# Tuning a helical minibinder against a YCII-related protein

The target is a YCII-related domain-containing protein from Pseudomonadota, or possibly one domain of it.

Target sequence: MQFMLILNETADDFARRNDPAQAGDYWGGWTAFIGAMAQAGIIVKGDGLQGPHAATTLRIRDGRRMVEDGPFADTKEQLGGYFVIDVGDLDAALDWAAKAPSAVTASVEVRPVLPPMPAPGQ

Starting minibinder, 79 residues: SKALRKLYKTNRKMSKATKKGRKLIKRIKELEGGGKASGANKKEAKKLKKKYKDVAEEEADLDDAMLFIISNLLDPANQ

Folding the sequences together gives this model.
């Protein structure tokens, strides 16, 4: 079963990425997590994202294009990245999510990926 | 895998840079002495702040390298 691990981070977490006194600890935690998943062979895909300062939000309302700087919601926790992992069940996915550095400082949302669509003409 | 080895290697470089940054911050704080620092101590602290900026630039380059390596590691074509 495939699950998306949606990695939320605080403003302090994003700031630590580039802090010369903390960046090694920040990336060290993510290196350990990514390394463990890679060795277990469960990674389907993923990516890290820039912080919410780099976000742009688009809406279409009554045919009008509306563009705003920033994420769609101004919250304490913001999307920092994601993984898609292939594991046996939700309990296994939650066990992996618990190892992410952001599980301690912020949160990890775990959501099942939609099943593949049946082939046409079957 | 090659990408995983690059990840660990780049992280070691990042850890070393962070240790340098911590030493610099600690020394700067000692020299500034809660605002009672001598003129000589303030001059030395200014020099160390320039070195701290150099560490920040090194870590910015390493951040870019980390993101590139992670993106390659997580690419579906590389699973």
């Amino acid at each position: 079963m495939q699950f998306m691990l949606i990695l939320n981070e605080t403003a302090d977490d994003f700031a630590r990425r580039n802090d010369p006194a903390q960046a090694g600890d920040y990336w060290g935690g993510w290196t350990a997590f990514i390394g463990a998943m890679a060795q277990a062979g469960i990674i389907v895909k993923g990516d890290g994202l820039q912080g919410p300062h780099a976000a742009t939000t688009l809406r279409i309302r009554d045919g009008r294009r509306m563009v705003e700087d920033g994420p769609f919601a101004d919250t304490k926790e913001q999307l920092g990245g994601y993984f898609v992992i292939d594991v046996g069940d939700l309990d296994a996915a939650l066990d992996w999510a618990a190892k992410a550095p952001s599980a301690v400082t912020a949160s990890v949302e775990v959501r099942p990926v939609l099943p593949p669509m049946p082939a046409p003409g079957q | 895998s090659k990408a995983l080895r690059k990840l660990y290697k780049t992280n070691r470089k990042m850890s070393k840079a962070t240790k340098k940054g911590r030493k610099l911050i600690k020394r700067i704080k000692e020299l500034e002495g809660g605002g009672k620092a001598s003129g000589a101590n303030k001059k030395e602290a200014k020099k160390l702040k320039k070195k701290y900026k150099d560490v920040a630039e090194e870590e910015a380059d390493l951040d870019d390298a980390m993101l590139f390596i992670i993106s390659n590691l997580l690419d579906p074509a590389n699973q």

The binder lays two helices across the site. At one end, a target loop presents P20 and A21. In the middle, a target helix offers W27, T31, I34 and A38, and beside it runs a strand carrying K45, G46 and D47.

All structures and binding outcomes here are computed predictions, with no laboratory measurement behind them. Each mutant is built on the best design so far, called the reference, and compared with it. Mutations are always in the binder.

## Mutant 1

We begin in helix 2, with A to F at position 56 and L to N at position 74. The alanine grazes target P20, while the leucine rests against target I43, G46 and F83.

Computed binding goes down sharply, and no reliable pose emerges. Asparagine may be too polar for that greasy patch, or phenylalanine may crowd the loop.

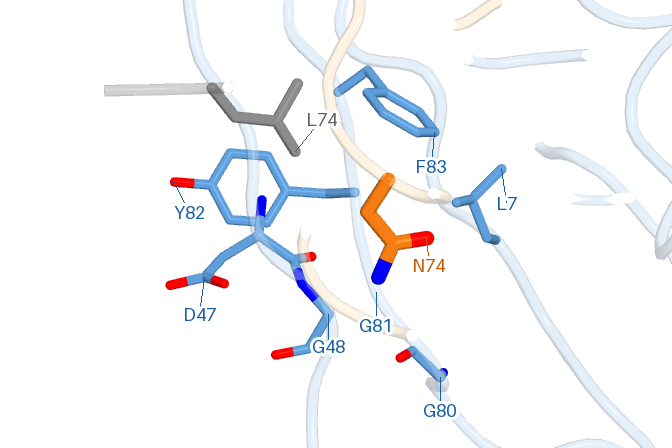
L to N at position 74, overlaid on the reference pose near target D47, G48 and F83, with the old side chain gray, the new one orange and target residues blue. The close-ups each come from a single predicted structure, whose polar contacts are dashed; the discussion ignores those that don't recur across predictions.

## Mutant 2

R to A at position 22 is paired with P to V at position 76. The arginine, in helix 1, forms a salt bridge with target D25 and a hydrogen bond to the backbone of target A21. The proline, in the tail, touches target K45.

Predicted binding is greatly reduced, leaving the pose uncertain. Alanine cannot make the arginine's polar contacts, and losing proline may loosen the tail.

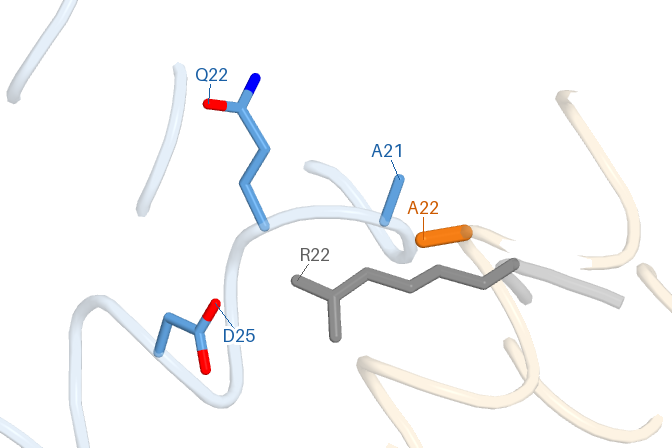
R to A at position 22, beside target A21, Q22 and D25.

## Mutant 3

This mutant combines R to I at position 22, E to F at position 59 and L to M at position 74. The original residues meet target A21 and D25, target P20, and the target's I43 patch, respectively.

It comes out far behind in the prediction, without a dependable pose. Giving up the salt bridge is one possible cause.

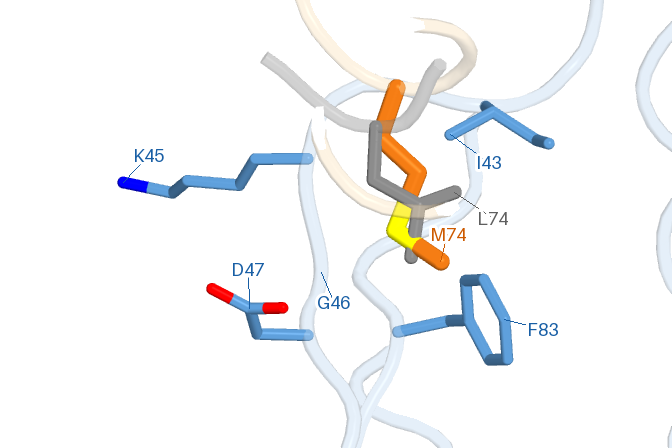
L to M at position 74, near target I43, G46 and F83.

## Mutant 4

Next come L to A at position 7 and E to K at position 59. The leucine covers target T31 and I34 from helix 1, and the glutamate lies against target P20.

The pair is predicted to impair binding severely, and the binder's placement is unresolved. Alanine probably leaves nonpolar surface uncovered, though the charge reversal could also matter.

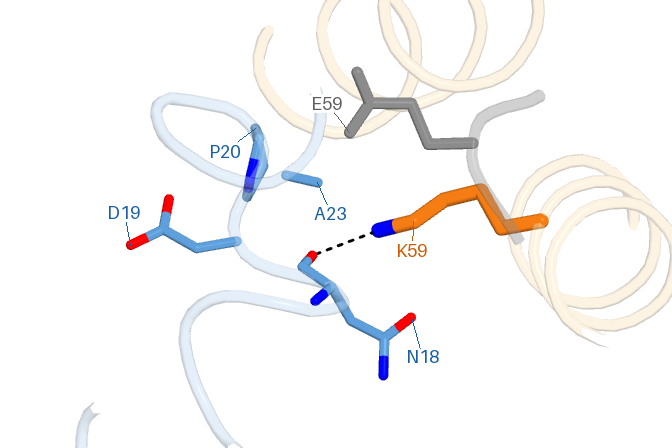
E to K at position 59, near target N18, D19 and P20.

## Mutant 5

The mutations are N to Q at position 11, M to W at position 14 and D to W at position 63. The asparagine hydrogen-bonds to the backbone of target G28, the methionine touches target A23, G24 and W27, and the aspartate hydrogen-bonds to target N18 and W27.

Computed binding falls steeply, with no trustworthy pose. Two added indole rings may not fit around target W27.

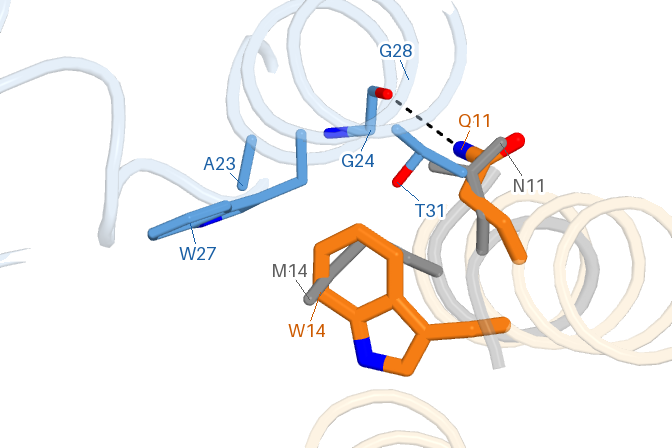
M to W at position 14 and N to Q at position 11, along target G24, W27 and G28.

## Mutant 6

Here T to V at position 18 joins L to V at position 73 and L to I at position 74. The threonine hydrogen-bonds to the backbone of target G24. Binder L73 skims target I34, and binder L74 sits on target I43, G46 and F83.

Predicted binding is much reduced, and new contacts cannot be assigned. Valine lacks threonine's hydroxyl, and adjacent beta-branched residues may weaken the end of helix 2.

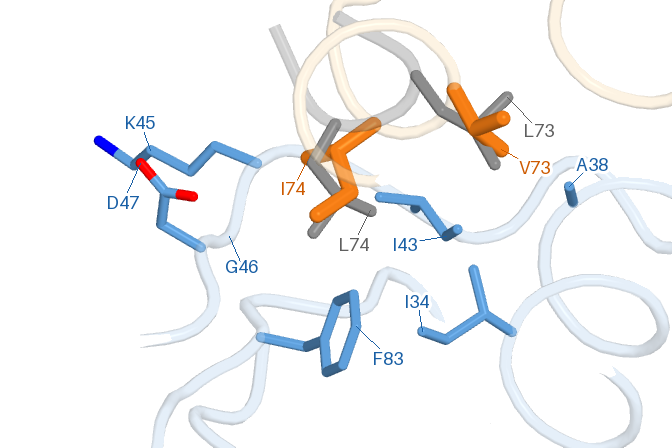
L to I at position 74 and L to V at position 73, near target I34, I43 and F83.

## Mutant 7

T to V at position 18 now accompanies D to T at position 63. Both original residues make hydrogen bonds, the threonine to target G24 and the aspartate to target N18 and W27.

The prediction puts this mutant far behind and settles on no pose. Disturbing polar contacts on both helices may be responsible.

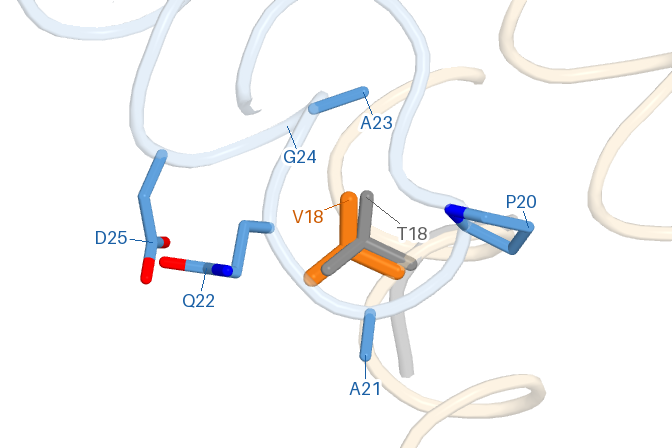
T to V at position 18, overlaid on the reference pose beside target A21, Q22 and G24.

## Mutant 8

E to K at position 59 is combined with Q to L at position 79. The glutamate touches target P20, and the terminal glutamine lies against target I43 and V44.

Computed binding drops a long way, and the pose is unreliable. Mutant 4 shares the lysine, which casts suspicion on it, but neither mutant tests it alone.

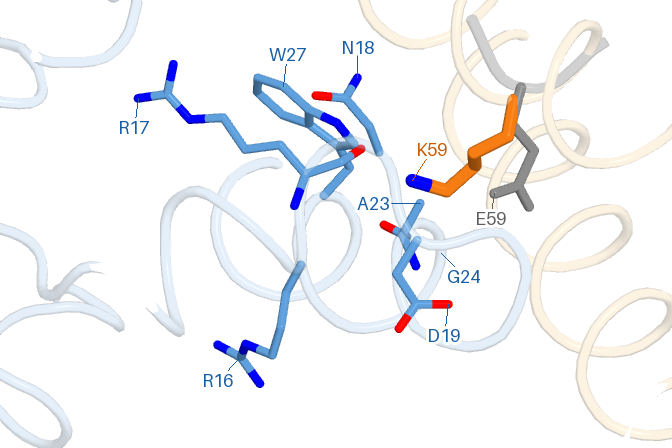
E to K at position 59, overlaid on the reference pose near target R16, R17 and N18.

## Mutant 9

Helix 1 receives L to I at position 4 and G to A at position 21. The leucine contacts target A38, while the glycine scarcely reaches target P20.

Predicted binding is improved, and this becomes the reference. The isoleucine keeps the contact with target A38, and the alanine settles against target P20. Binder T18 gains a hydrogen bond to that proline's backbone, although binder M14 and T18 stop packing against target G24. The added methyl may fill a gap or steady the helix, but either mutation could be responsible.

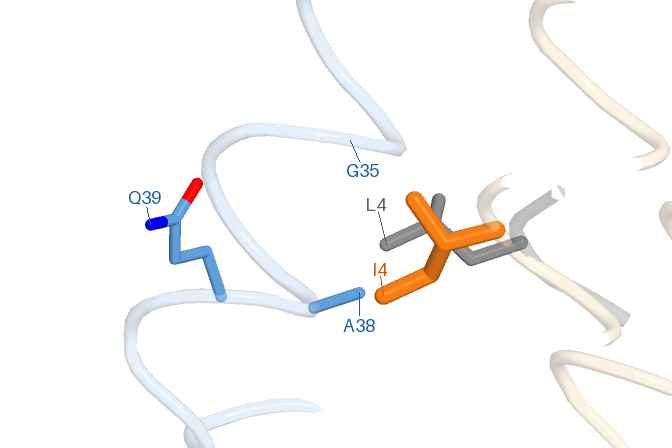
L to I at position 4, beside target G35, A38 and Q39.

## Mutant 10

M to L at position 66 comes with P to L at position 76. The methionine leans on target W27 and the proline on target K45.

Together they are predicted to impair binding heavily, leaving no credible pose. Branched leucine may follow the indole surface less well than flexible methionine.

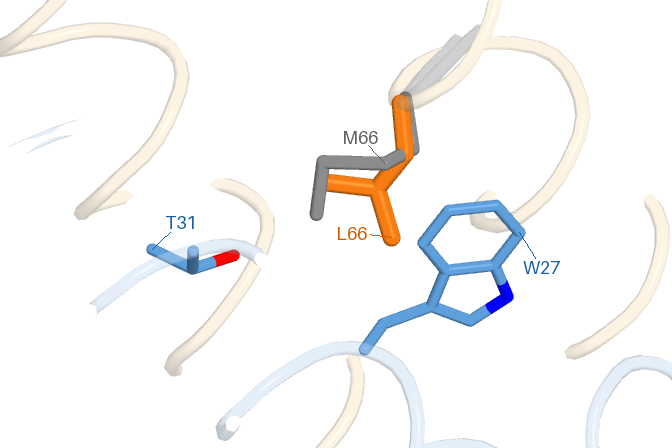
M to L at position 66, overlaid on the reference pose by target W27 and T31.

## Mutant 11

This mutant carries T to V at position 18, R to Y at position 22 and I to N at position 70. The threonine and arginine hydrogen-bond to the target backbone around the loop, and the isoleucine touches target W27 and I34.

Computed binding goes far down, with the pose in doubt. Losing polar contacts while putting an amide on hydrophobic surface is a plausible cause.

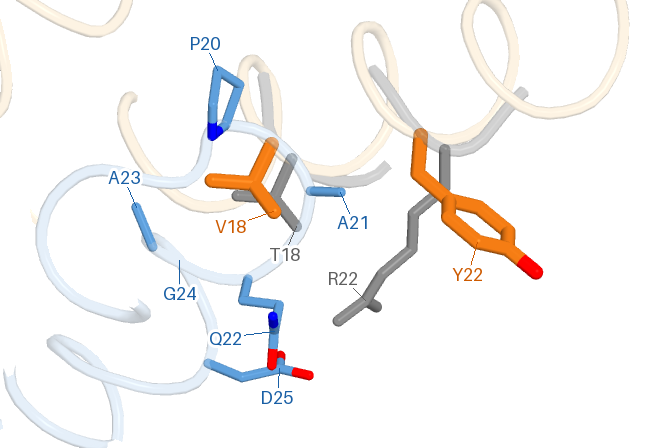
T to V at position 18 and R to Y at position 22, overlaid on the reference pose near target P20, A21 and D25.

## Mutant 12

Helix 2 takes Y to S at position 52, L to G at position 67 and L to M at position 74. The old side chains cover the target's P20, W27 and I43 patch, respectively.

Predicted binding is strongly reduced. The methionine still covers its patch, but neither serine nor glycine holds a lasting contact, and binder M14 leaves target W27. Lost packing and glycine's low helix propensity probably outweigh a new hydrogen bond from binder S71 to target D47.

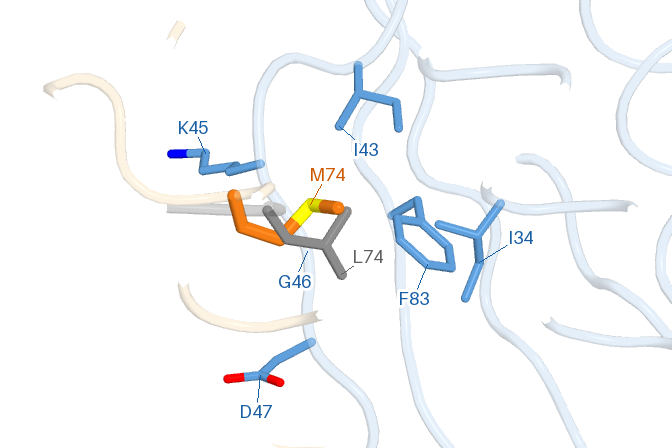
L to M at position 74, among target I43, K45, G46 and F83.

## Mutant 13

D to S at position 63 is paired with L to F at position 74. In the reference, the aspartate hydrogen-bonds to target W27, and the leucine meets target I43, G46 and F83.

Predicted binding is essentially unchanged, so the reference stays. The serine keeps the bond to target W27 and adds one to the backbone of target R17. The phenylalanine touches target I43 and K45 but misses F83, and the binder's tail loses contacts. Gains and losses may cancel.

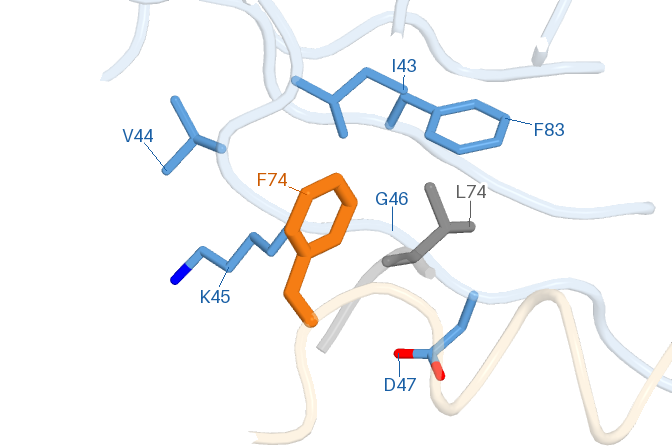
L to F at position 74, near target I43, K45 and F83.

## Mutant 14

D to S at position 63 now comes with Y to L at position 52. The aspartate bonds to target W27, and the tyrosine rests on target P20.

Computed binding goes up, and both mutations are carried forward. The leucine only brushes target P20, while the serine hydrogen-bonds to target N18, W27 and the R17 backbone. Binder L67 reaches target G48, and binder I70 shifts from target W27 to F83. A small, neutral hydroxyl may let helix 2 sit closer, although the serine is never tested alone.

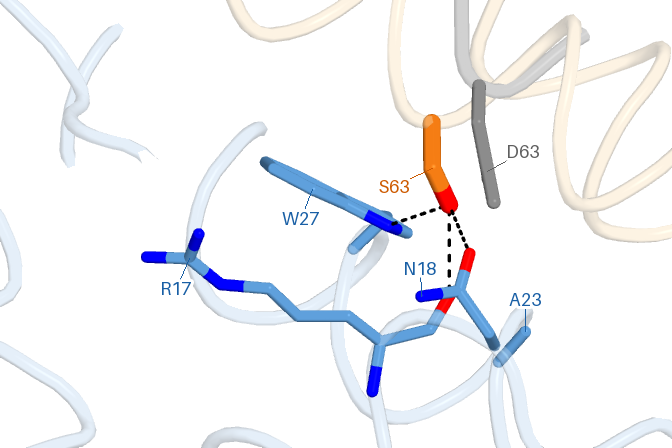
D to S at position 63, beside target R17, N18 and W27.

## Mutant 15

The mutations are L to Q at position 7 and E to L at position 59. The original leucine covers target T31 and I34, and the glutamate touches target P20.

This pair lands far behind in the prediction, with no clear pose. As in mutant 4, losing hydrophobic bulk at position 7 may be the cost.

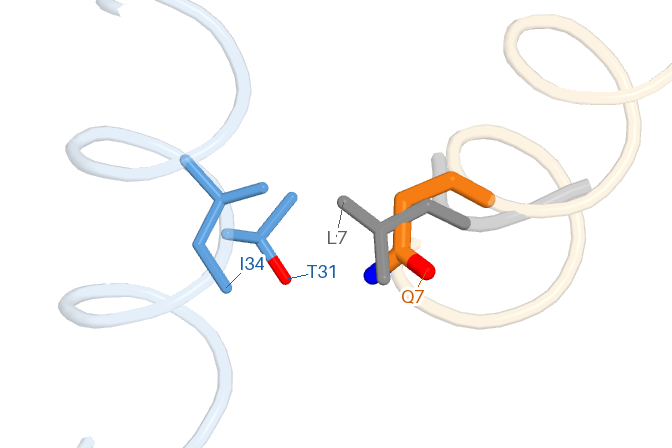
L to Q at position 7, overlaid on the reference pose by target T31 and I34.

## Mutant 16

Helix 1 takes L to T at position 7, R to Y at position 22 and I to F at position 25. The leucine contacts target T31 and I34, the arginine pairs with target D25, and the isoleucine grazes target A21.

Computed binding plunges, and the binder cannot be placed reliably. The helix may lose its hold at two separate points.

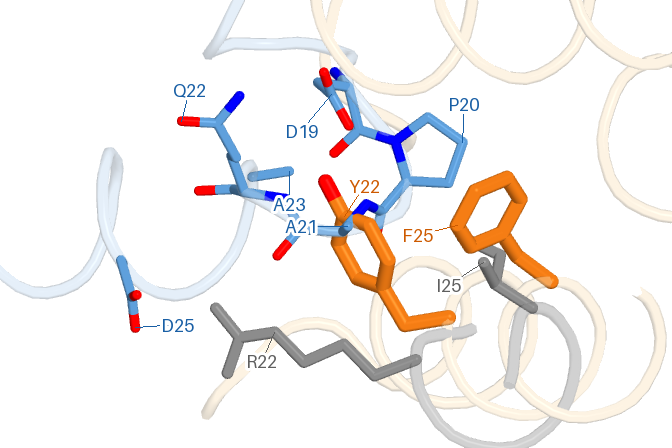
R to Y at position 22 and I to F at position 25, overlaid on the reference pose near target A21 and D25.

## Mutant 17

S to N at position 71 accompanies P to A at position 76. The serine hydrogen-bonds to target D47, while the proline has no persistent contact in this reference.

Predicted binding is reduced. The asparagine hardly meets target D47, the alanine makes no stable contact, and binder S63 loses its bonds to target R17 and N18. The longer amide may shift helix 2.

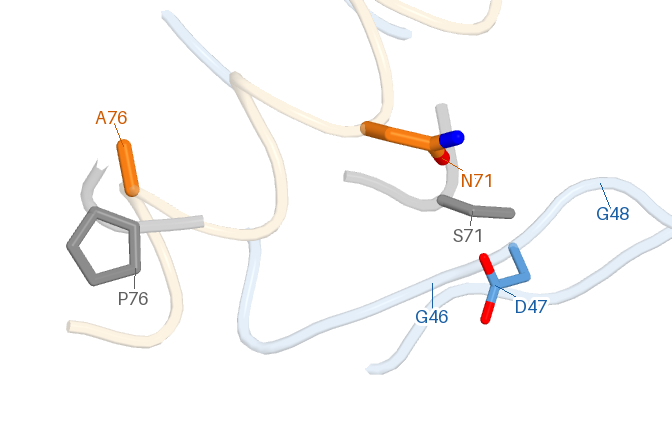
S to N at position 71 and P to A at position 76, with target G46, D47 and G48.

## Mutant 18

This mutant combines A to G at position 21, E to V at position 59 and L to F at position 67. The alanine and glutamate both touch target P20, and the leucine lies against target W27 and G48.

It comes out ahead in the prediction and becomes the reference. The valine contacts target N18 and P20, and the phenylalanine spans target R17, W27 and G48. The glycine nearly loses target P20, but binder T18 and A56 now pack against it. Broader nonpolar contact probably offsets the hydrogen bonds lost to target G24 and N18, though no single mutation can be credited.

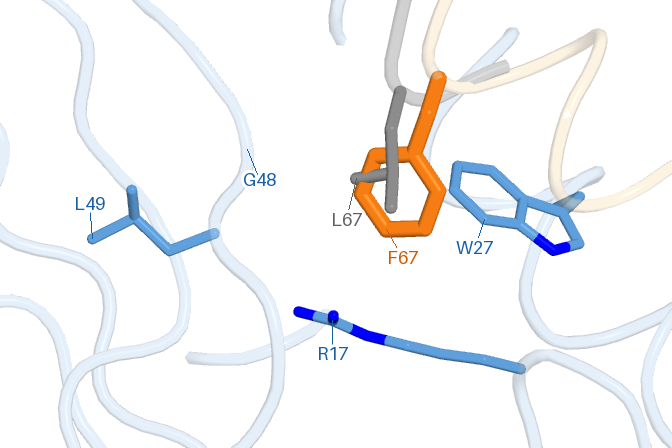
L to F at position 67, among target R17, W27, G48 and L49.

## The resulting design

Mutant 18 is the best overall, with predicted binding far above the start. It differs from the starting binder by I4, L52, V59, S63 and F67.

Final sequence: SKAIRKLYKTNRKMSKATKKGRKLIKRIKELEGGGKASGANKKEAKKLKKKLKDVAEEVADLSDAMFFIISNLLDPANQ

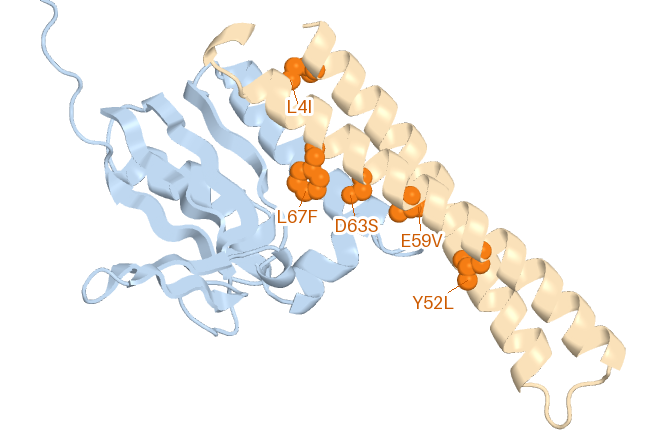
The final complex, with the target pale blue, the binder pale orange and side chains that differ from the start as orange spheres.

## What this target wants

Because the mutations come in groups, preferences at single positions are inferences. The predictions favor hydrophobic cover around target W27, supplied by binder M14, M66, F67 and I70. They also favor moderate or small nonpolar residues around target P20, as in binder L52, A56 and V59. Leucine suits position 7, against target T31 and I34, and position 74, against target I43 and F83.

For polar contacts, the predictions favor serine at position 63, facing the target R17 backbone, and at position 71, facing target D47. Binder N11, T18 and R22 are best retained along helix 1.

They disfavor shrinking the hydrophobic contacts at positions 7, 67 and 70 or making them polar, crowding target W27 with tryptophans, and placing lysine at position 59.